# Refining a nanobody against a bacterial CoA-binding domain-containing protein

The surface this nanobody covers spans helices, a strand and neighbouring loops of its target, a bacterial CoA-binding domain-containing protein. It offers nonpolar side chains, exposed backbone and a few charges. All structures and binding effects here are predictions and may not hold in an experiment.

Target: MFNNPGPAAIKALLQRTRSIAVVGLSPHPKRPSHSVARHMQQFGYRVVPVRPMMEEVLGEKAYTSLTELPFPVDIVNVFRAAEHLPQLVEECIRIACPAIWIQQGIVNEEAAQRASQAGLIVVMDRCIYRDYLELMV

Starting nanobody: QVQLQESGGGLVQAGGSLRLSCAASGNTSSIVRTGWYRQAPGKEREFVAGIYVGITNYADSVKGRFTISRDNAKNTVYLQMNSLKPEDTAVYYCAARLAYEIGIYWGQGTQVTVSS

Folding the sequences together gives this model.
């Protein structure tokens, strides 16, 4: 059974994070993925868009997939439907990303367990922007 | 450049305890995550325990029995292994992820053998 880290652990993660790959980052300002990513960018995080068929989002170069990133990231923040999580978890394991953050409303217990048992820190069904406001401000 | 050196392995009876050490040398200030993995004969290497920014996590098979900790002054990470079982028999590897570099640095491994 998967359980999220407690508030102190989530705060520690956000304090040490510098770069966030945002999977499913929409270029449309009204979408939650765009709004959340923009706010995290304003807080000082390097936001790295990961989505196909785009060259740039929020002023940052977009990459087609996690495995194409030419540098490490500290958090993979996911705004994709739960059916995509198993493949994304395998990609996170492959690139040795230390943490995966699955946004509010997206749940896949088996994928979260797979990631946790492979050694990733997993946050699921929480909004990274909201948690930042609660824990860091 | 980081080098990892494991120690503390050996033969122990079931129910016993061992403490593994992973000493890091070189550019150790870049280490952001340290973990323990193990590989039993004929099996794939598996995650055991990790520590990242003070957050610890454990494979279910060792949770409650193993504890990972760090001594920053000695650049050393420990794995305290209690209530050992024969299925814990494996080569244990220390692994480190560095800031700003892709990949994982691995130690050479230390053998742990748990007899019944």
């Amino acid at each position: 059974m998967f359980n999220n880290p407690g508030p102190a652990a989530i705060k520690a993660l956000l304090q040490r994070t510098r770069s966030i790959a945002v999977v499913g980052l929409s270029p449309h300002p009204k979408r939650p993925s765009h709004s959340v990513a923009r706010h995290m960018q304003q807080f000082g995080y390097r936001v790295v868009p990961v989505r196909p068929m785009m060259e740039e989002v929020l002023g940052e170069k977009a990459y087609t997939s996690l495995t194409e990133l030419p540098f490490p990231v500290d958090i993979v923040n996911v705004f994709r439907a739960a059916e995509h999580l198993p493949q994304l978890v395998e990609e996170c394991i492959r690139i040795a990303c230390p943490a995966i953050w699955i946004q509010q409303g997206i749940v896949n217990e088996e994928a979260a367990q797979r990631a946790s048992q492979a050694g990733l820190i997993v946050v699921m069904d929480r909004c990274i922007y909201r948690d930042y406001l609660e824990l860091m401000v | 450049q980081v080098q990892l050196q494991e120690s503390g392995g050996g033969l122990v009876q079931a129910g016993g305890s061992l403490r593994l050490s992973c000493a890091a040398s070189g550019n150790t200030s870049s280490i952001v995550r340290t973990g323990w993995y193990r590989q039993a004969p004929g099996k794939e290497r598996e995650f055991v325990a990790g520590i990242y920014v003070g957050i610890t996590n454990y494979a279910d098979s060792v949770k409650g029995r193993f504890t990972i900790s760090r001594d920053n002054a000695k650049n050393t990470v420990y794995l305290q292994m209690n209530s050992l079982k024969p299925e814990d028999t494996a080569v244990y590897y220390c692994a480190a992820r560095l800031a700003y570099e892709i990949g994982i640095y691995w130690g050479q491994g230390t053998q742990v053998t748990v007899s019944s």

Residues are numbered sequentially along each chain, not by an antibody scheme. At the start, the binder's CDR2 loop lies across target Ala9, Leu13, Pro98 and Ile121, while CDR1 reaches target Gly119 and CDR3 follows the target loop from Pro70 to Asp74.

## Step 1

The binder's Val32 changes to Asn and Ala99 to Asp. Val32 only grazes target Arg16, and Ala99 has no lasting contact.

Computed binding goes up, and both substitutions are kept. Asn32 brushes target Asp74, Asp99 sits near that same negative charge, and binder Asn57 gains packing against target Gly119. Like charges should repel, so these contacts do not readily explain the gain.

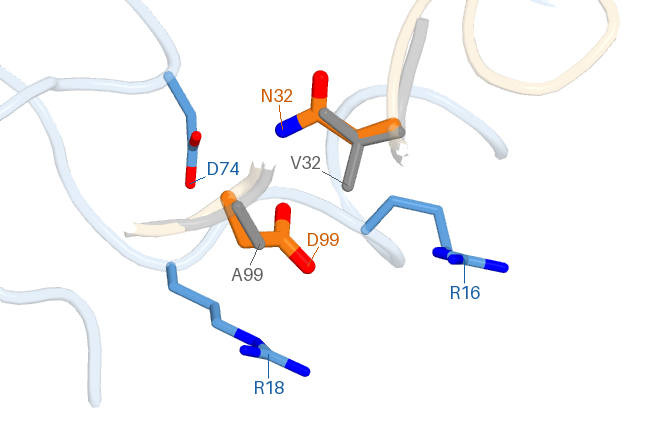
Ala99 to Asp and Val32 to Asn, with old side chains in gray, new ones in orange, and target Arg16, Arg18 and Asp74 in blue. In every panel, a dashed line is a polar contact in that particular model; the discussion ignores those that don't recur across predictions.

## Step 2

Next come Ile55 to Asp and Tyr58 to Thr. Ile55 rests on target Ala9 and Ile121, and Tyr58 makes a backbone hydrogen bond to target Gln117.

The variant ranks far lower than the best design so far and cannot be placed reliably on the target. A plausible cause is Asp55, since a charge gives up favorable contact with water on entering a nonpolar patch.

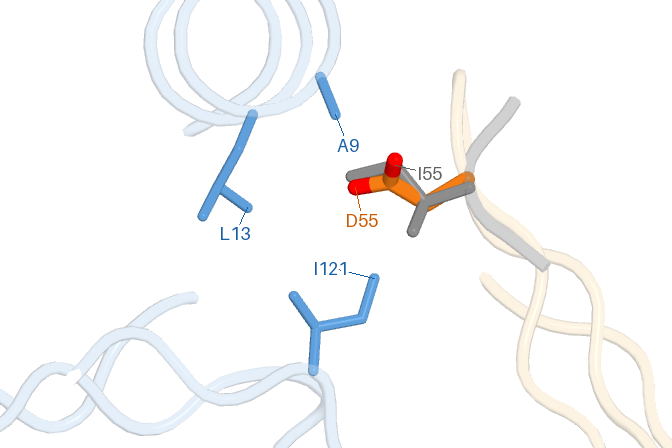
Ile55 to Asp, laid onto the earlier pose, with target Ala9, Leu13 and Ile121.

## Step 3

This step combines Tyr52 to Val, Ile55 to Leu and Tyr100 to Trp. Tyr52 covers target Leu13, Pro98 and Ile121, adjoining Ile55's patch, while Tyr100 hydrogen-bonds to target Arg18.

The result is expected to be a much weaker binder, and its position is uncertain. Valine may be too small to replace the ring, although the other substitutions could contribute.

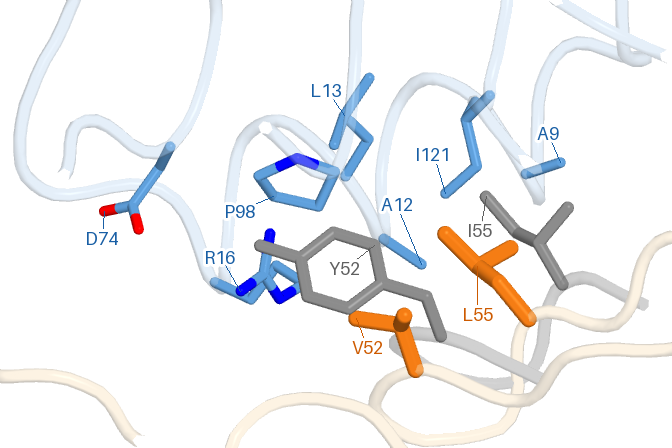
Tyr52 to Val and Ile55 to Leu, near target Ala9, Leu13, Pro98 and Ile121.

## Step 4

Tyr52 changes to Pro, Asp99 to Asn and Ile104 to Lys. Beforehand, Tyr52 covers its nonpolar patch, Asp99 lies near target Asp74, and Ile104 touches target Ala96.

Computed binding goes down sharply, leaving no dependable model of the complex. Proline may distort CDR2 as well as removing the ring, and lysine brings charge to a nonpolar contact.

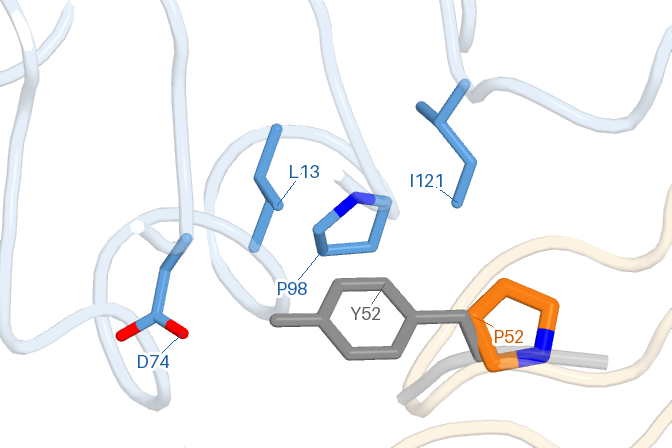
Tyr52 to Pro, overlaid on the earlier pose, with target Leu13, Asp74, Pro98 and Ile121.

## Step 5

Asn57 to Leu is paired with Glu101 to Asn. Asn57 hydrogen-bonds to the backbone of target Gly119 and Leu120, whereas Glu101 just reaches target Pro72.

This is a far poorer predicted binder, with no clear placement. Leucine's side chain cannot form those hydrogen bonds, which may explain part of the loss.

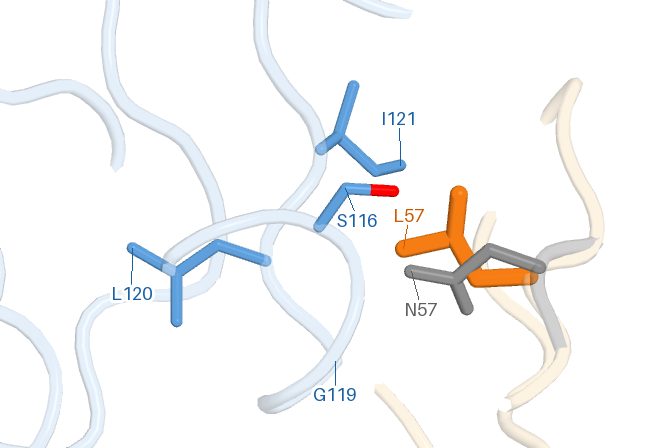
Asn57 to Leu, laid onto the earlier pose, with target Ser116, Gly119, Leu120 and Ile121.

## Step 6

The substitutions are Tyr52 to Ala, Arg97 to Asn and Gly103 to Leu. Arg97 forms a salt bridge with target Asp74, hydrogen-bonds to the backbone of target Val73 and Ala96, and shares target Pro98 with Tyr52. Gly103 has no steady partner.

The design ranks much lower, and its contacts cannot be trusted. Shortening two well-connected side chains probably removes too much of the interface.

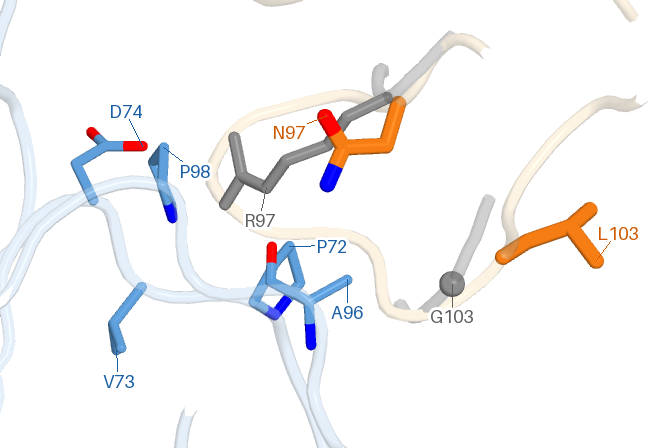
Arg97 to Asn and Gly103 to Leu, overlaid on the earlier pose, with target Val73, Asp74, Ala96 and Pro98.

## Step 7

Arg97 changes to Val and Asp99 to Asn, replacing both the salt-bridge partner of target Asp74 and the like charge nearby.

Computed binding goes down steeply, and no reliable arrangement emerges. Any relief from repulsion seems insufficient to offset losing arginine's reach and polar contacts.

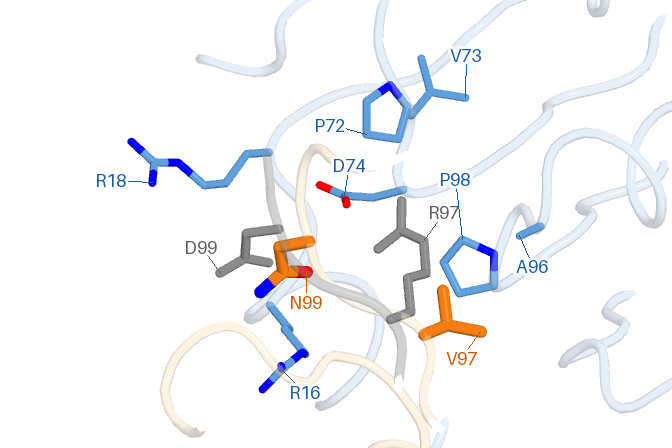
Arg97 to Val and Asp99 to Asn, near target Arg18, Val73, Asp74 and Ala96.

## Step 8

Here the changes are Asn32 to Ser, Tyr52 to Phe and Asp99 to Glu. Asn32 and Asp99 lie beside target Asp74, and Tyr52 sits on target Leu13, Pro98 and Ile121.

The variant is expected to be a far weaker binder. Yet Phe52 keeps the ring's contacts, Glu99 forms salt bridges with target Arg16 and Arg18, and binder Ile55 adds target Ala12 and Leu13. Ser32 has no lasting contact, and binder Asn57 stops packing against target Gly119. These small losses hardly explain the drop, but the result shows that new salt bridges do not guarantee improvement.

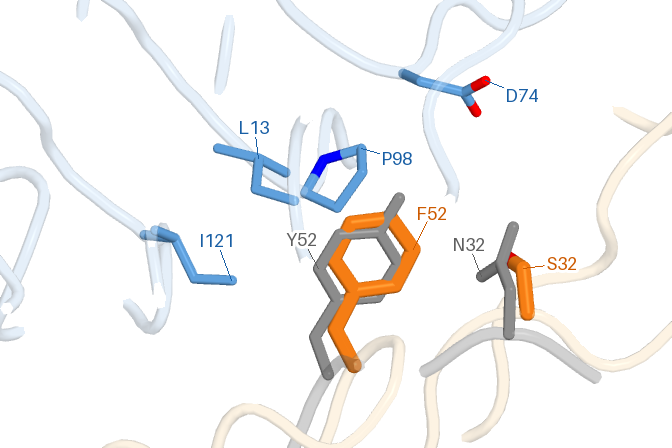
Tyr52 to Phe and Asn32 to Ser, with target Leu13, Asp74, Pro98 and Ile121.

## Step 9

Tyr52 to Phe now accompanies Val53 to Asp. Tyr52 occupies the patch around target Leu13, and Val53 leans on target Arg16.

The pair gives a much poorer predicted binder, without a trustworthy placement. Aspartate might seem suited to an arginine neighbour, but this position may need nonpolar contact with the arginine's carbon chain instead.

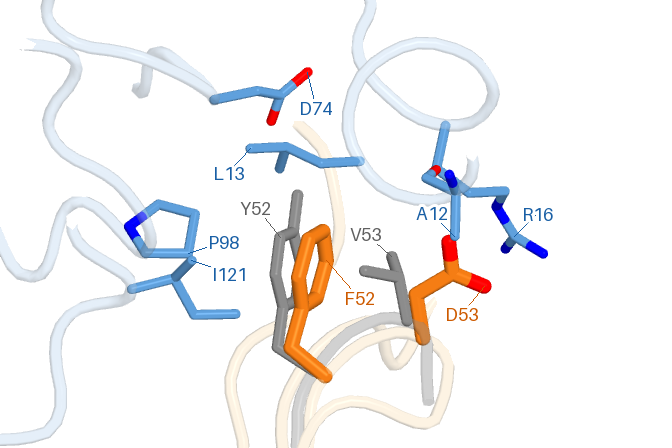
Tyr52 to Phe and Val53 to Asp, laid onto the earlier pose, with target Leu13, Arg16 and Pro98.

## Step 10

Arg33 changes to Val, Ile55 to Val and Asp99 to Ser. Arg33 lies against target Pro98 and Gly119, hydrogen-bonding to the latter's backbone. Ile55 touches target Ala9 and Ile121, and Asp99 neighbours target Asp74.

The design ranks lower. Val55 keeps its partners and Ser99 grazes target Pro72, but Val33 retains only target Pro98. Binder Asn57 also lets go of target Gly119, so a looser hold on that loop is the likely cost.

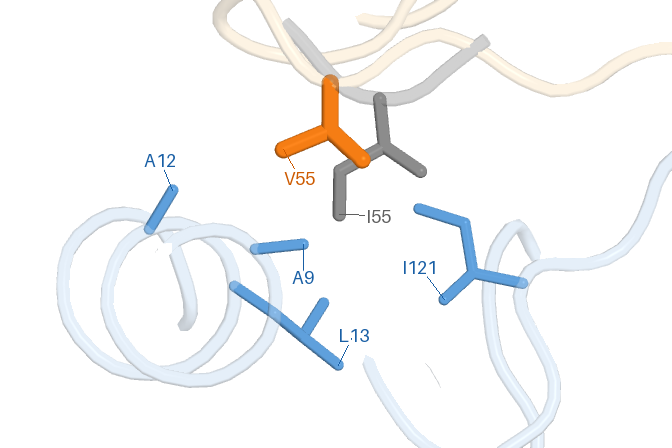
Ile55 to Val, with target Ala9, Ala12, Leu13 and Ile121.

## Step 11

This step joins Ile55 to Leu, Asn57 to Leu and Arg97 to Val. The old residues supply, respectively, packing against target Ala9 and Ile121, hydrogen bonds to target Gly119 and Leu120, and the salt bridge to target Asp74.

Computed binding goes down. Leu55 keeps its contacts, Leu57 merely rests on target Gly119, and Val97 has no steady partner. Binder Arg33 shifts its hydrogen bond from target Gly119 to Ala96. Lost polar contacts probably matter, though it is unclear why the drop is milder than in steps 5 and 7.

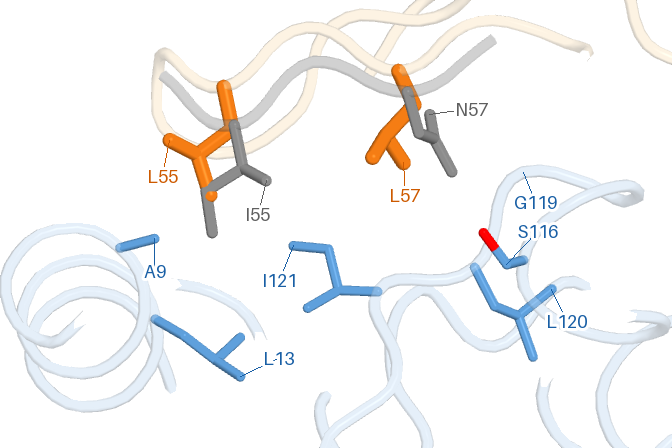
Asn57 to Leu and Ile55 to Leu, near target Ala9, Gly119, Leu120 and Ile121.

## Step 12

Still working from the step 1 design, Tyr52 changes to Phe, Val53 to Ala and Ala59 to Leu. Tyr52 covers its usual patch, Val53 contacts target Arg16, and Ala59 scarcely reaches target Gln117.

This is a better predicted binder, and all three substitutions carry forward. Phe52 adds target Arg16 and Asp74 to the ring's contacts, Ala53 still touches that arginine, and Leu59 packs against target Gln117. A smaller neighbour may let the ring settle while leucine fills a gap. Phe52 also appears in two much poorer variants, so its context seems to matter.

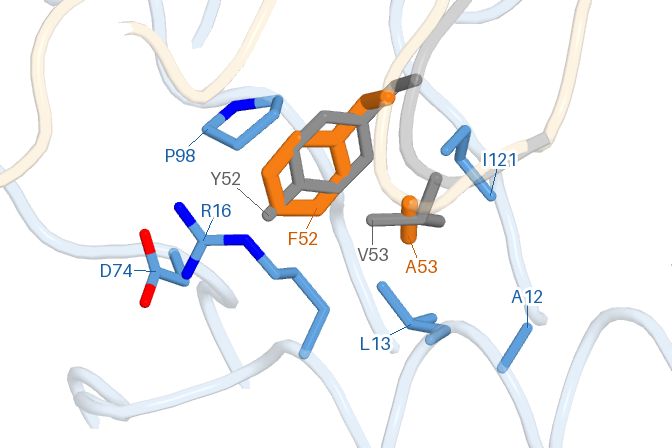
Tyr52 to Phe and Val53 to Ala, near target Leu13, Arg16, Asp74 and Pro98.

## Step 13

Next are Asn32 to Asp, Arg33 to Tyr and Phe52 to Gly. Asn32 skims target Arg16 and Asp74, Arg33 holds target Pro98 and Gly119, and Phe52 spans the patch around target Leu13.

The variant ranks far below the best design so far and has no dependable placement. Glycine's missing side chain and the loss of Arg33's hydrogen bond are both plausible causes.

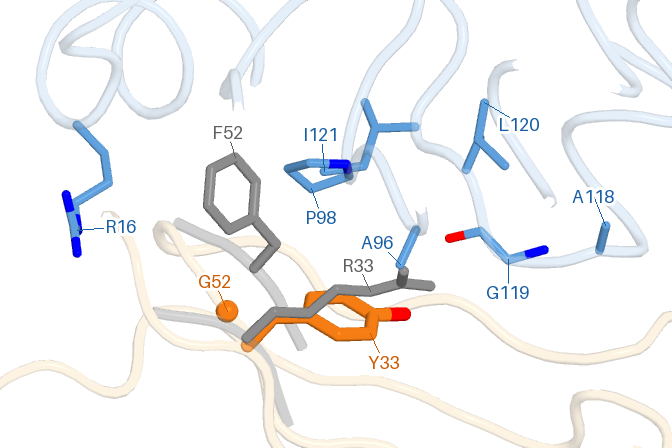
Arg33 to Tyr and Phe52 to Gly, overlaid on the earlier pose, with target Arg16, Pro98, Gly119 and Ile121.

## Step 14

Asn57 changes to Tyr and Glu101 to Trp. Asn57 hydrogen-bonds to the backbone of target Gly119, and Glu101 lightly touches target Pro72.

A much weaker binder is expected, and the complex is too uncertain to read. Tyrosine may be too bulky for asparagine's place against the backbone, though tryptophan could also interfere.

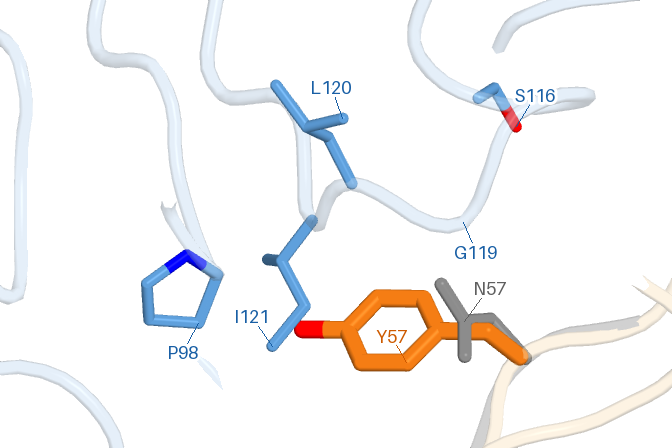
Asn57 to Tyr, laid onto the earlier pose, with target Ser116, Gly119 and Leu120.

## Step 15

Arg33 to Lys comes with Ile104 to Leu. Arg33 touches target Pro98 and hydrogen-bonds to target Gly119, while Ile104 rests on target Ala96.

Computed binding goes up, and both substitutions are kept. Lys33 and Leu104 preserve those contacts, and binder Ile102 gains target Ile95. Binder Asp99 no longer crowds target Asp74, although binder Tyr100 loses its hydrogen bond to target Arg18. The gain may reflect CDR3 settling into a better fit, but neither substitution is tested alone.

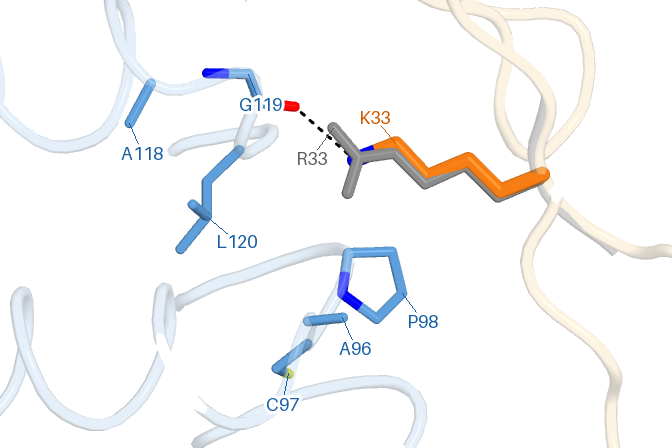
Arg33 to Lys, near target Ala96, Pro98 and Gly119.

## What the predictions favor

The best design overall comes from step 15 and is a far better predicted binder than the start. It carries Val32 to Asn, Arg33 to Lys, Tyr52 to Phe, Val53 to Ala, Ala59 to Leu, Ala99 to Asp and Ile104 to Leu.

Final nanobody: QVQLQESGGGLVQAGGSLRLSCAASGNTSSINKTGWYRQAPGKEREFVAGIFAGITNYLDSVKGRFTISRDNAKNTVYLQMNSLKPEDTAVYYCAARLDYEIGLYWGQGTQVTVSS

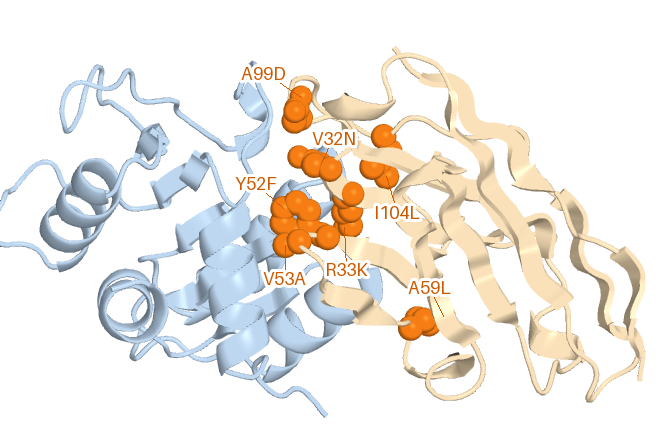
The final complex, with the target in pale blue, the binder in pale orange and side chains that differ from the start as orange spheres.

The predictions favor nonpolar cover for target Ala9, Leu13, Pro98 and Ile121, supplied by an aromatic ring at binder position 52 and a branched side chain at 55. Around these, they favor a small nonpolar residue at 53 and aliphatic ones at 59, 102 and 104.

The preferred polar contacts largely involve target backbone. Binder Arg97 reaches target Val73 and Ala96 while pairing with target Asp74, and binder Asn57 and a long, positive residue at 33 hold target Gly119. In the final model, binder Asp99 pairs with target Arg18. The unchanged framework also takes part, with Phe47 on target Ala118 and Gly119, and Asp60 bonded to target Gln113 and Gln117.

The predictions disfavor removing the ring at binder position 52, placing acids at 53 or 55, and replacing Asn57 or Arg97. Because every step changes several residues, these preferences are inferred from combinations.